# Minibinder variants against a bacterial HEAT repeat-containing protein

The starting design is a 68-residue minibinder that rests three helices and their adjoining loops against a bacterial HEAT repeat-containing protein. The target sequence may be a single domain of that protein.

Target sequence: METAAIHEHVLRFQSPSSLEHEDVWQKLKPLGALVVPHFLEAYPKFRQARARVSLLFYATGFARISEEAFQLGVLGCKDRASLVRYRACGLLAYSLRPDALPTLHDLLTHTDKKTVEDAVAAMDAIRSGNYHYFIDRSHSGKTFWEVNRGDIPR

Starting binder sequence: SKFEELLSLVQRKEITSPATIVHLFIDLLYADGDDDDSEEEFNAFTSLESKAFGKTAEETLAIVKAFE

Binder helices 1 and 2 cover the target stretch from S18 to D23, and helix 2 also reaches target R50, S54 and F57. An acidic binder loop follows, meeting target A49, R80 and S82. Helix 3 lies along target L83, Y86 and R87, and the loop beyond it sits against target I135, T143 and W145.

All structures and outcomes here are computed predictions, with no affinity measurements behind them. Each variant makes one substitution in the baseline, the best design up to that point, and is compared with it.

## L9Y

L9Y leaves the predicted affinity about unchanged. In helix 1, binder L9 rests against target S18 and L19. Tyrosine gives up S18, extends to target E22 and D23, and hydrogen bonds to target L19 and D23. Elsewhere, binder L28 gains contact with target L19, while binder D27 loses its hydrogen bond to target H21. The gains and losses may cancel, and the baseline keeps L9.

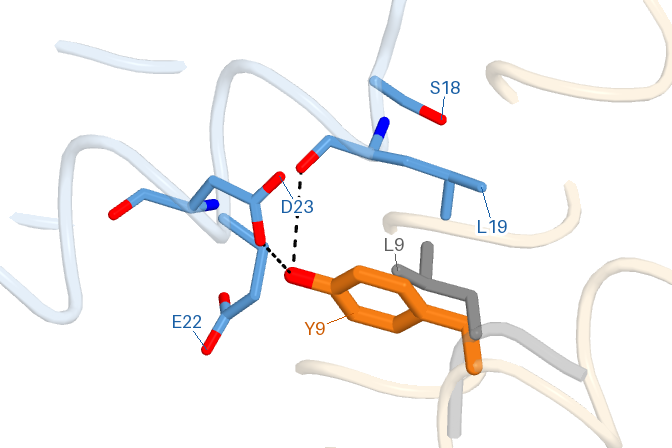
L9Y beside target S18, L19, E22 and D23, with the old side chain in gray, the new one in orange and target residues in blue. In every panel, a dashed line is a polar contact in that particular model; only those that persist from model to model count as bonds in the text.

## D34L

For the D34L variant, computed affinity holds roughly steady. Neither aspartate nor leucine makes a lasting contact with the target from this loop position, which probably explains why trading a charge for a hydrophobic group matters so little. Binder D34 stays.

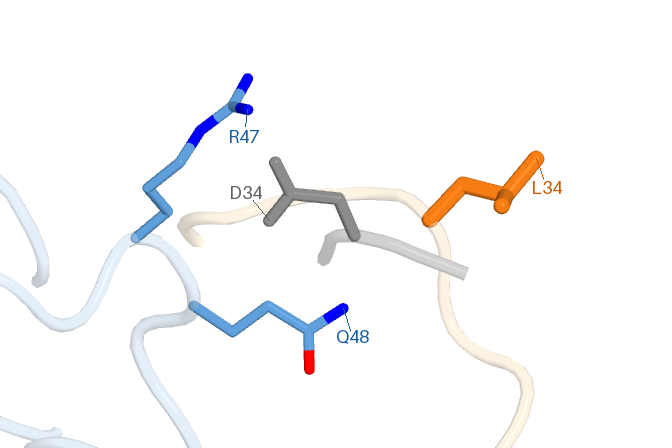
D34L, shown with target R47 and Q48.

## E49H

The modelled interface for E49H is far worse than the baseline's. Binder E49, in helix 3, hydrogen bonds to target Y86 and forms a salt bridge with target R87. Histidine is shorter and lacks the negative charge, so it plausibly cannot maintain that pairing. The variant cannot be placed reliably on the target, leaving its own contacts unknown, and it is set aside.

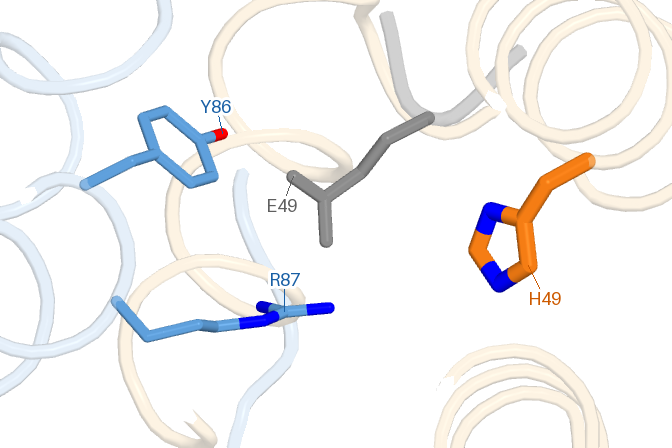
E49H laid onto the baseline's pose, with target Y86 and R87.

## E49Q

With E49Q installed, the design is expected to be an inferior binder. Glutamine has nearly the shape of glutamate and can still hydrogen bond, but it cannot form a salt bridge with target R87. This suggests that the charge itself matters, although the variant's position on the target is again uncertain. Binder E49 is retained.

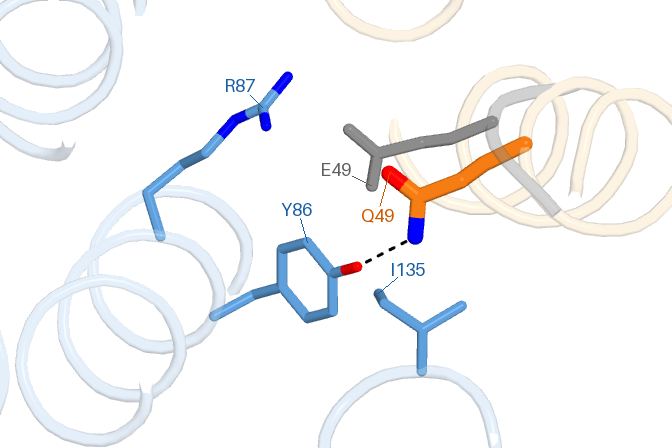
E49Q, shown with target Y86, R87 and I135.

## G33S

G33S is predicted to leave the design binding more tightly. Glycine and serine alike only graze target R50 from this loop position, so the contacts do not explain the gain. One possibility is that serine, with less backbone freedom, steadies the loop that carries binder D36 and D37. G33S joins the baseline.

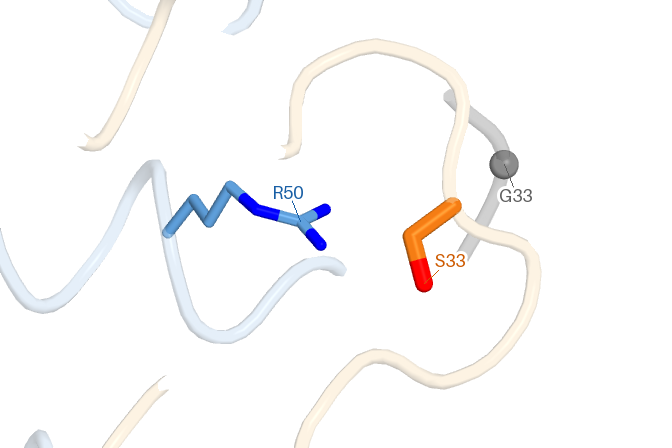
G33S near target R50, with the earlier binder laid onto the variant's pose.

## F53H

The predicted affinity with F53H about equals the baseline's. Binder F53, in the loop after helix 3, lies against target I135, T143 and W145, and histidine keeps the same neighbors. This patch seems to accept a smaller, more polar ring without rewarding it. The baseline keeps F53.

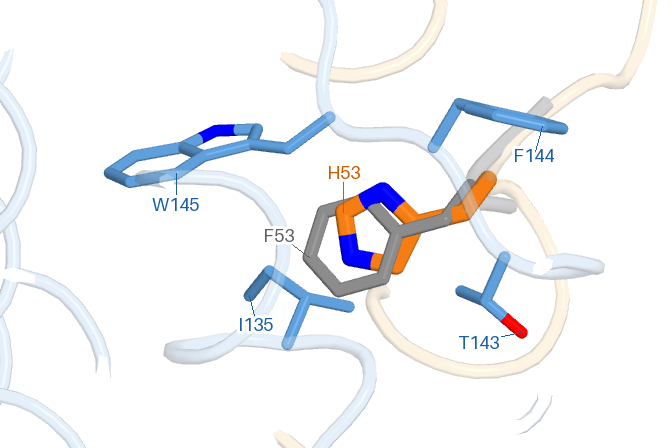
F53H, shown with target I135, T143, F144 and W145.

## F42Y

F42Y raises the predicted affinity. In helix 3, binder F42 sits among target S82, L83, Y86 and K114. Tyrosine preserves that packing and adds a hydrogen bond to target D118. The likely benefit is that its hydroxyl reaches a good acceptor while the ring goes on covering the same surface. F42Y is carried forward alongside G33S.

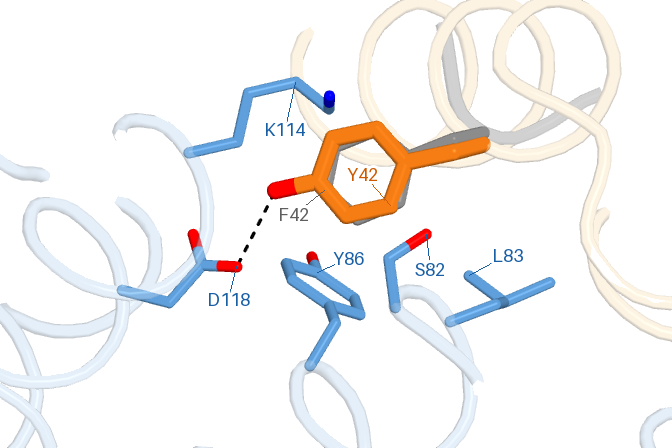
F42Y, shown with target S82, L83, Y86, K114 and D118.

## A19L

For the A19L variant, modelled affinity stays about level. Binder A19, in helix 2, touches target F57, and leucine does the same. The larger side chain apparently fits but finds no further partner, so alanine remains.

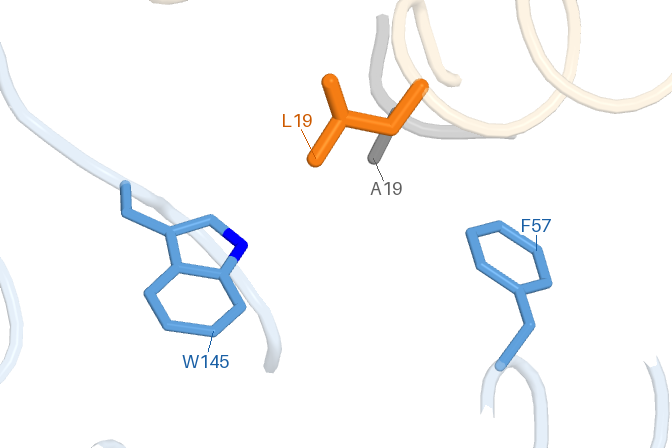
Binder substitution A19L, shown with target F57 and W145.

## R12V

The computed interface for R12V is about as good as the baseline's. Binder R12, in helix 1, only brushes target L19, and valine has no consistent target contact. The position appears too peripheral for the lost length and charge to count. R12V is not carried forward.

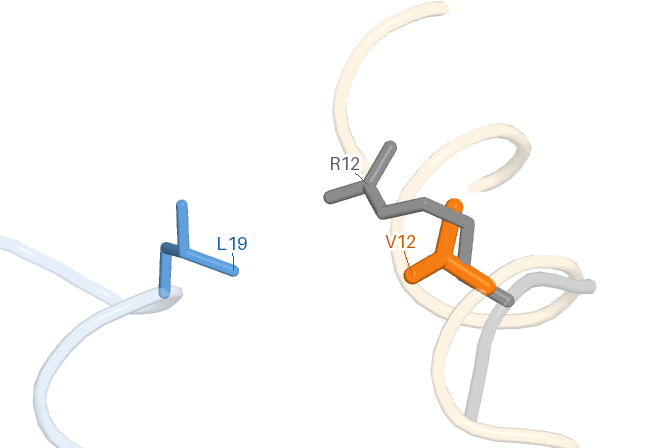
R12V, shown with target L19.

## T46F

With T46F in place, the design is predicted to be a much poorer binder. Binder T46, in helix 3, lies against target Y86. Phenylalanine keeps that contact and reaches target R137, but over in helix 2 the backbone hydrogen bond from binder L28 to target S18 disappears. The bulky ring may shift how the whole binder sits, so that a local gain in contact comes at a larger cost. T46 stays.

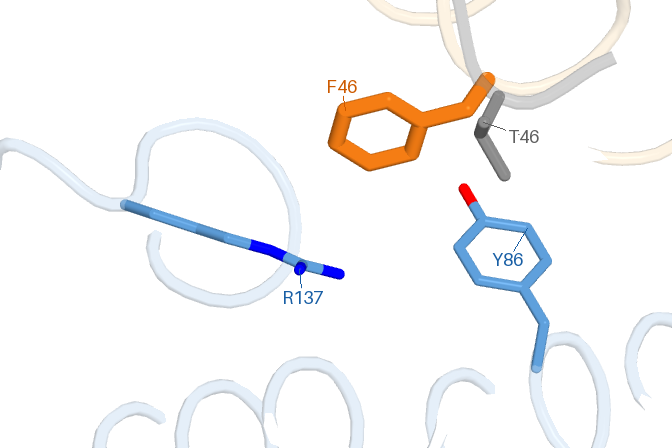
T46F, shown with target Y86 and R137.

## E49L

E49L is expected to leave the design binding far less tightly. Leucine can offer neither a hydrogen bond to target Y86 nor a countercharge to target R87, and no dependable binding arrangement emerges for it. Histidine, glutamine and leucine all lack the carboxylate, making its loss the likeliest common cause. The baseline keeps E49.

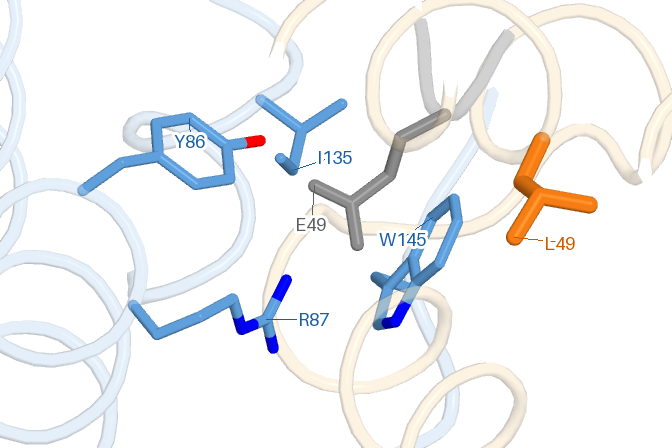
E49L laid onto the baseline's pose, with target Y86, R87, I135 and W145.

## A19V

The computed affinity with A19V roughly matches the baseline's. Valine, like alanine and leucine, contacts target F57. A hydrogen bond between the backbones of binder G54 and target F144 is lost, with no evident net cost. Binder A19 is retained.

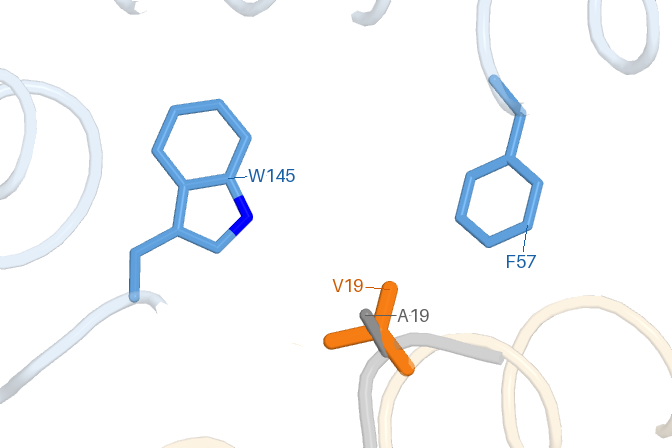
Binder substitution A19V, shown with target F57 and W145.

## D36F

D36F sharply lowers the predicted affinity. In the baseline, binder loop residue D36 nestles against target Q48 and A49 and hydrogen bonds to the A49 backbone. Phenylalanine keeps the packing, but its side chain cannot make that bond, and binder L28 also loses its backbone hydrogen bond to target S18. A small, negatively charged acceptor probably suits this arginine-rich part of the target better than a hydrophobic ring does. D36 stays.

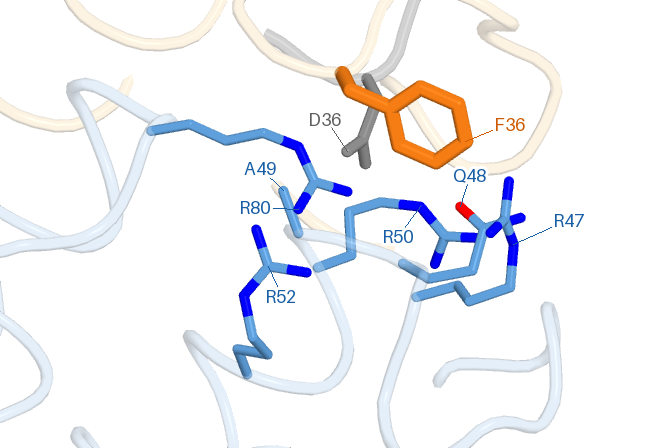
D36F, shown with target R47, Q48, A49, R50, R52 and R80.

## Y42L

For the Y42L variant, modelled affinity declines steeply. Leucine still meets target S82, L83 and Y86, but loses tyrosine's contact with target K114 and its hydrogen bond to target D118. Helix 2 changes too: binder H23 stops packing against target S54 and binder L28 loses its backbone bond to target S18, while binder D27 gains contact with S18. Together with F42Y, this suggests that the site rewards the reach of the ring as well as the hydroxyl. Y42 is kept.

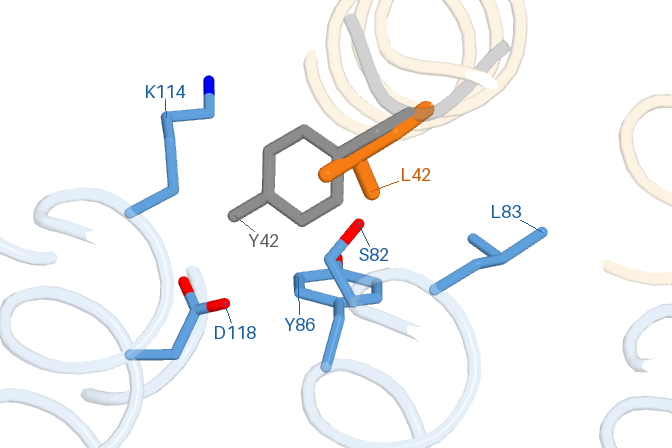
Y42L, shown with target S82, L83, Y86, K114 and D118.

## F45L

The predicted interface for F45L is far better than the baseline's. Binder F45, in helix 3, contacts target L83 and R87 in the baseline, but no longer touches target Y86 as it does in the starting design. Leucine engages L83, Y86 and R87 together. The gain comes even though binder H23 loses its hydrogen bond and packing with target S54, and binder E41 stops packing against target R50. A smaller, branched side chain may let helix 3 settle more snugly, though the contacts hardly account for so large a change. F45L joins G33S and F42Y in the baseline.

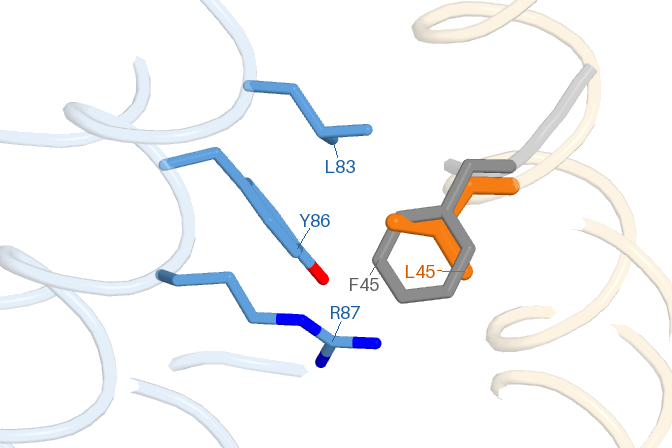
F45L, shown with target L83, Y86 and R87.

## D36H

With D36H installed, the design is predicted to be a weaker binder. In this baseline, binder D36 forms a salt bridge with target R50, besides packing against target Q48 and A49 and bonding to the A49 backbone. Histidine only skims these residues. Also lost are the hydrogen bond from binder D27 to target H21 and the salt bridge from binder E41 to target R50. As with phenylalanine, a ring seems unable to replace aspartate's polar hold on the target, and D36 remains.

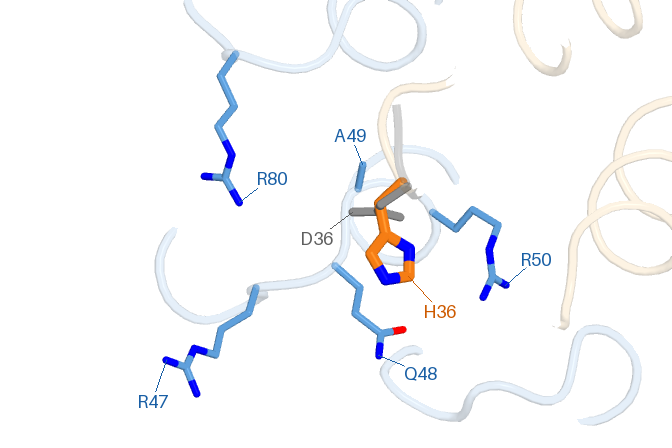
D36H, shown with target R47, Q48, A49, R50 and R80.

## L24G

L24G is expected to leave the design binding less tightly. Binder L24, in helix 2, leans on target E22. Glycine loses that contact and makes a backbone hydrogen bond to target S18 instead. That bond presumably cannot repay the missing packing, and glycine also tends to destabilize helices. The baseline keeps L24.

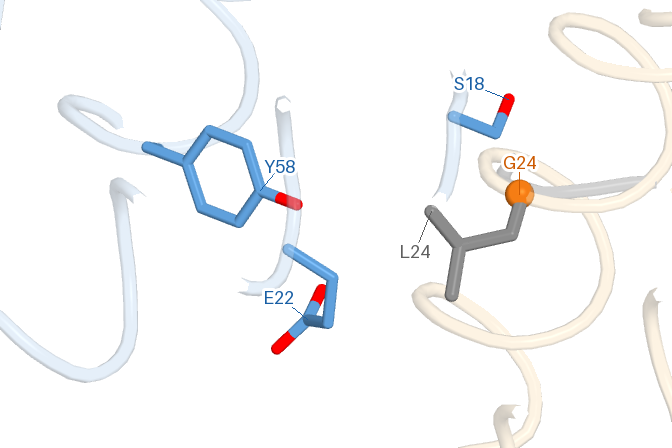
L24G, shown with target S18, E22 and Y58.

## A19M

The predicted affinity with A19M trails the baseline's. Where alanine sits against target F57, methionine makes only glancing contact with target F57 and W145. Binder H23 regains packing with target S54 and binder L24 regains a backbone hydrogen bond to target S18, but these do not rescue the variant. Since leucine and valine are tolerated on earlier baselines, methionine's length and flexibility are a likelier problem than bulk alone. Binder A19 stays.

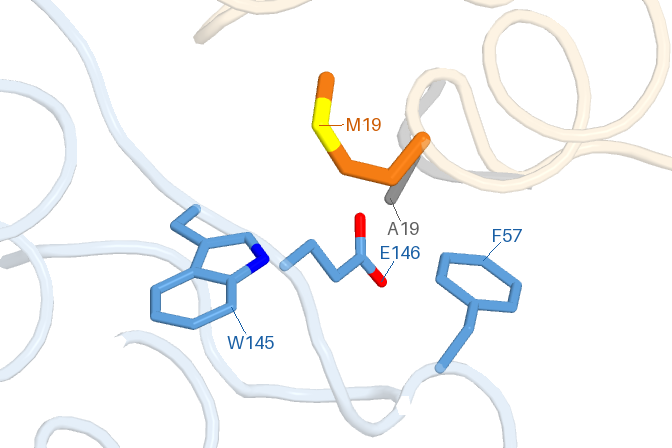
Binder substitution A19M, shown with target F57, W145 and E146.

## The design with G33S, F42Y and F45L

The best design of the series combines G33S, F42Y and F45L. It ranks far above the starting design in the predictions, and its interface is modelled with confidence.

Final binder sequence: SKFEELLSLVQRKEITSPATIVHLFIDLLYADSDDDDSEEEYNALTSLESKAFGKTAEETLAIVKAFE

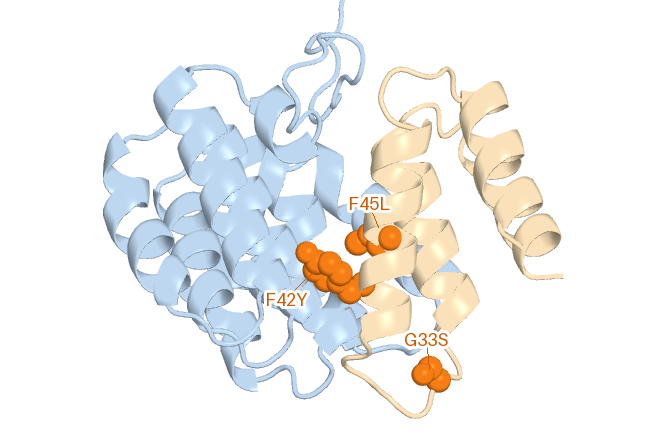
The whole final complex, with the target in pale blue, the binder in pale orange and binder side chains S33, Y42 and L45 as orange spheres.

## What the predictions favor against this target

The predictions favor a closely fitted helix 3 along target L83, Y86 and R87. Binder position 42 does best with tyrosine, which reaches target K114 and hydrogen bonds to target D118. Position 45 prefers leucine to phenylalanine, and position 46 prefers threonine to phenylalanine, so extra aromatic bulk is best avoided at either. Position 49 calls for glutamate to pair with target Y86 and R87, and every uncharged replacement tried fares worse.

In the loop before that helix, the predictions favor serine over glycine at binder position 33, and aspartate over a ring at position 36, facing target R50 and the A49 backbone. In helix 2, binder position 24 benefits from a leucine against target E22 and suffers with glycine. Binder position 19 accepts alanine, valine or leucine against target F57, but methionine is disfavored. The substitutions tried at binder positions 9, 12, 34 and 53 change predicted binding little, so these look like the places with the most freedom.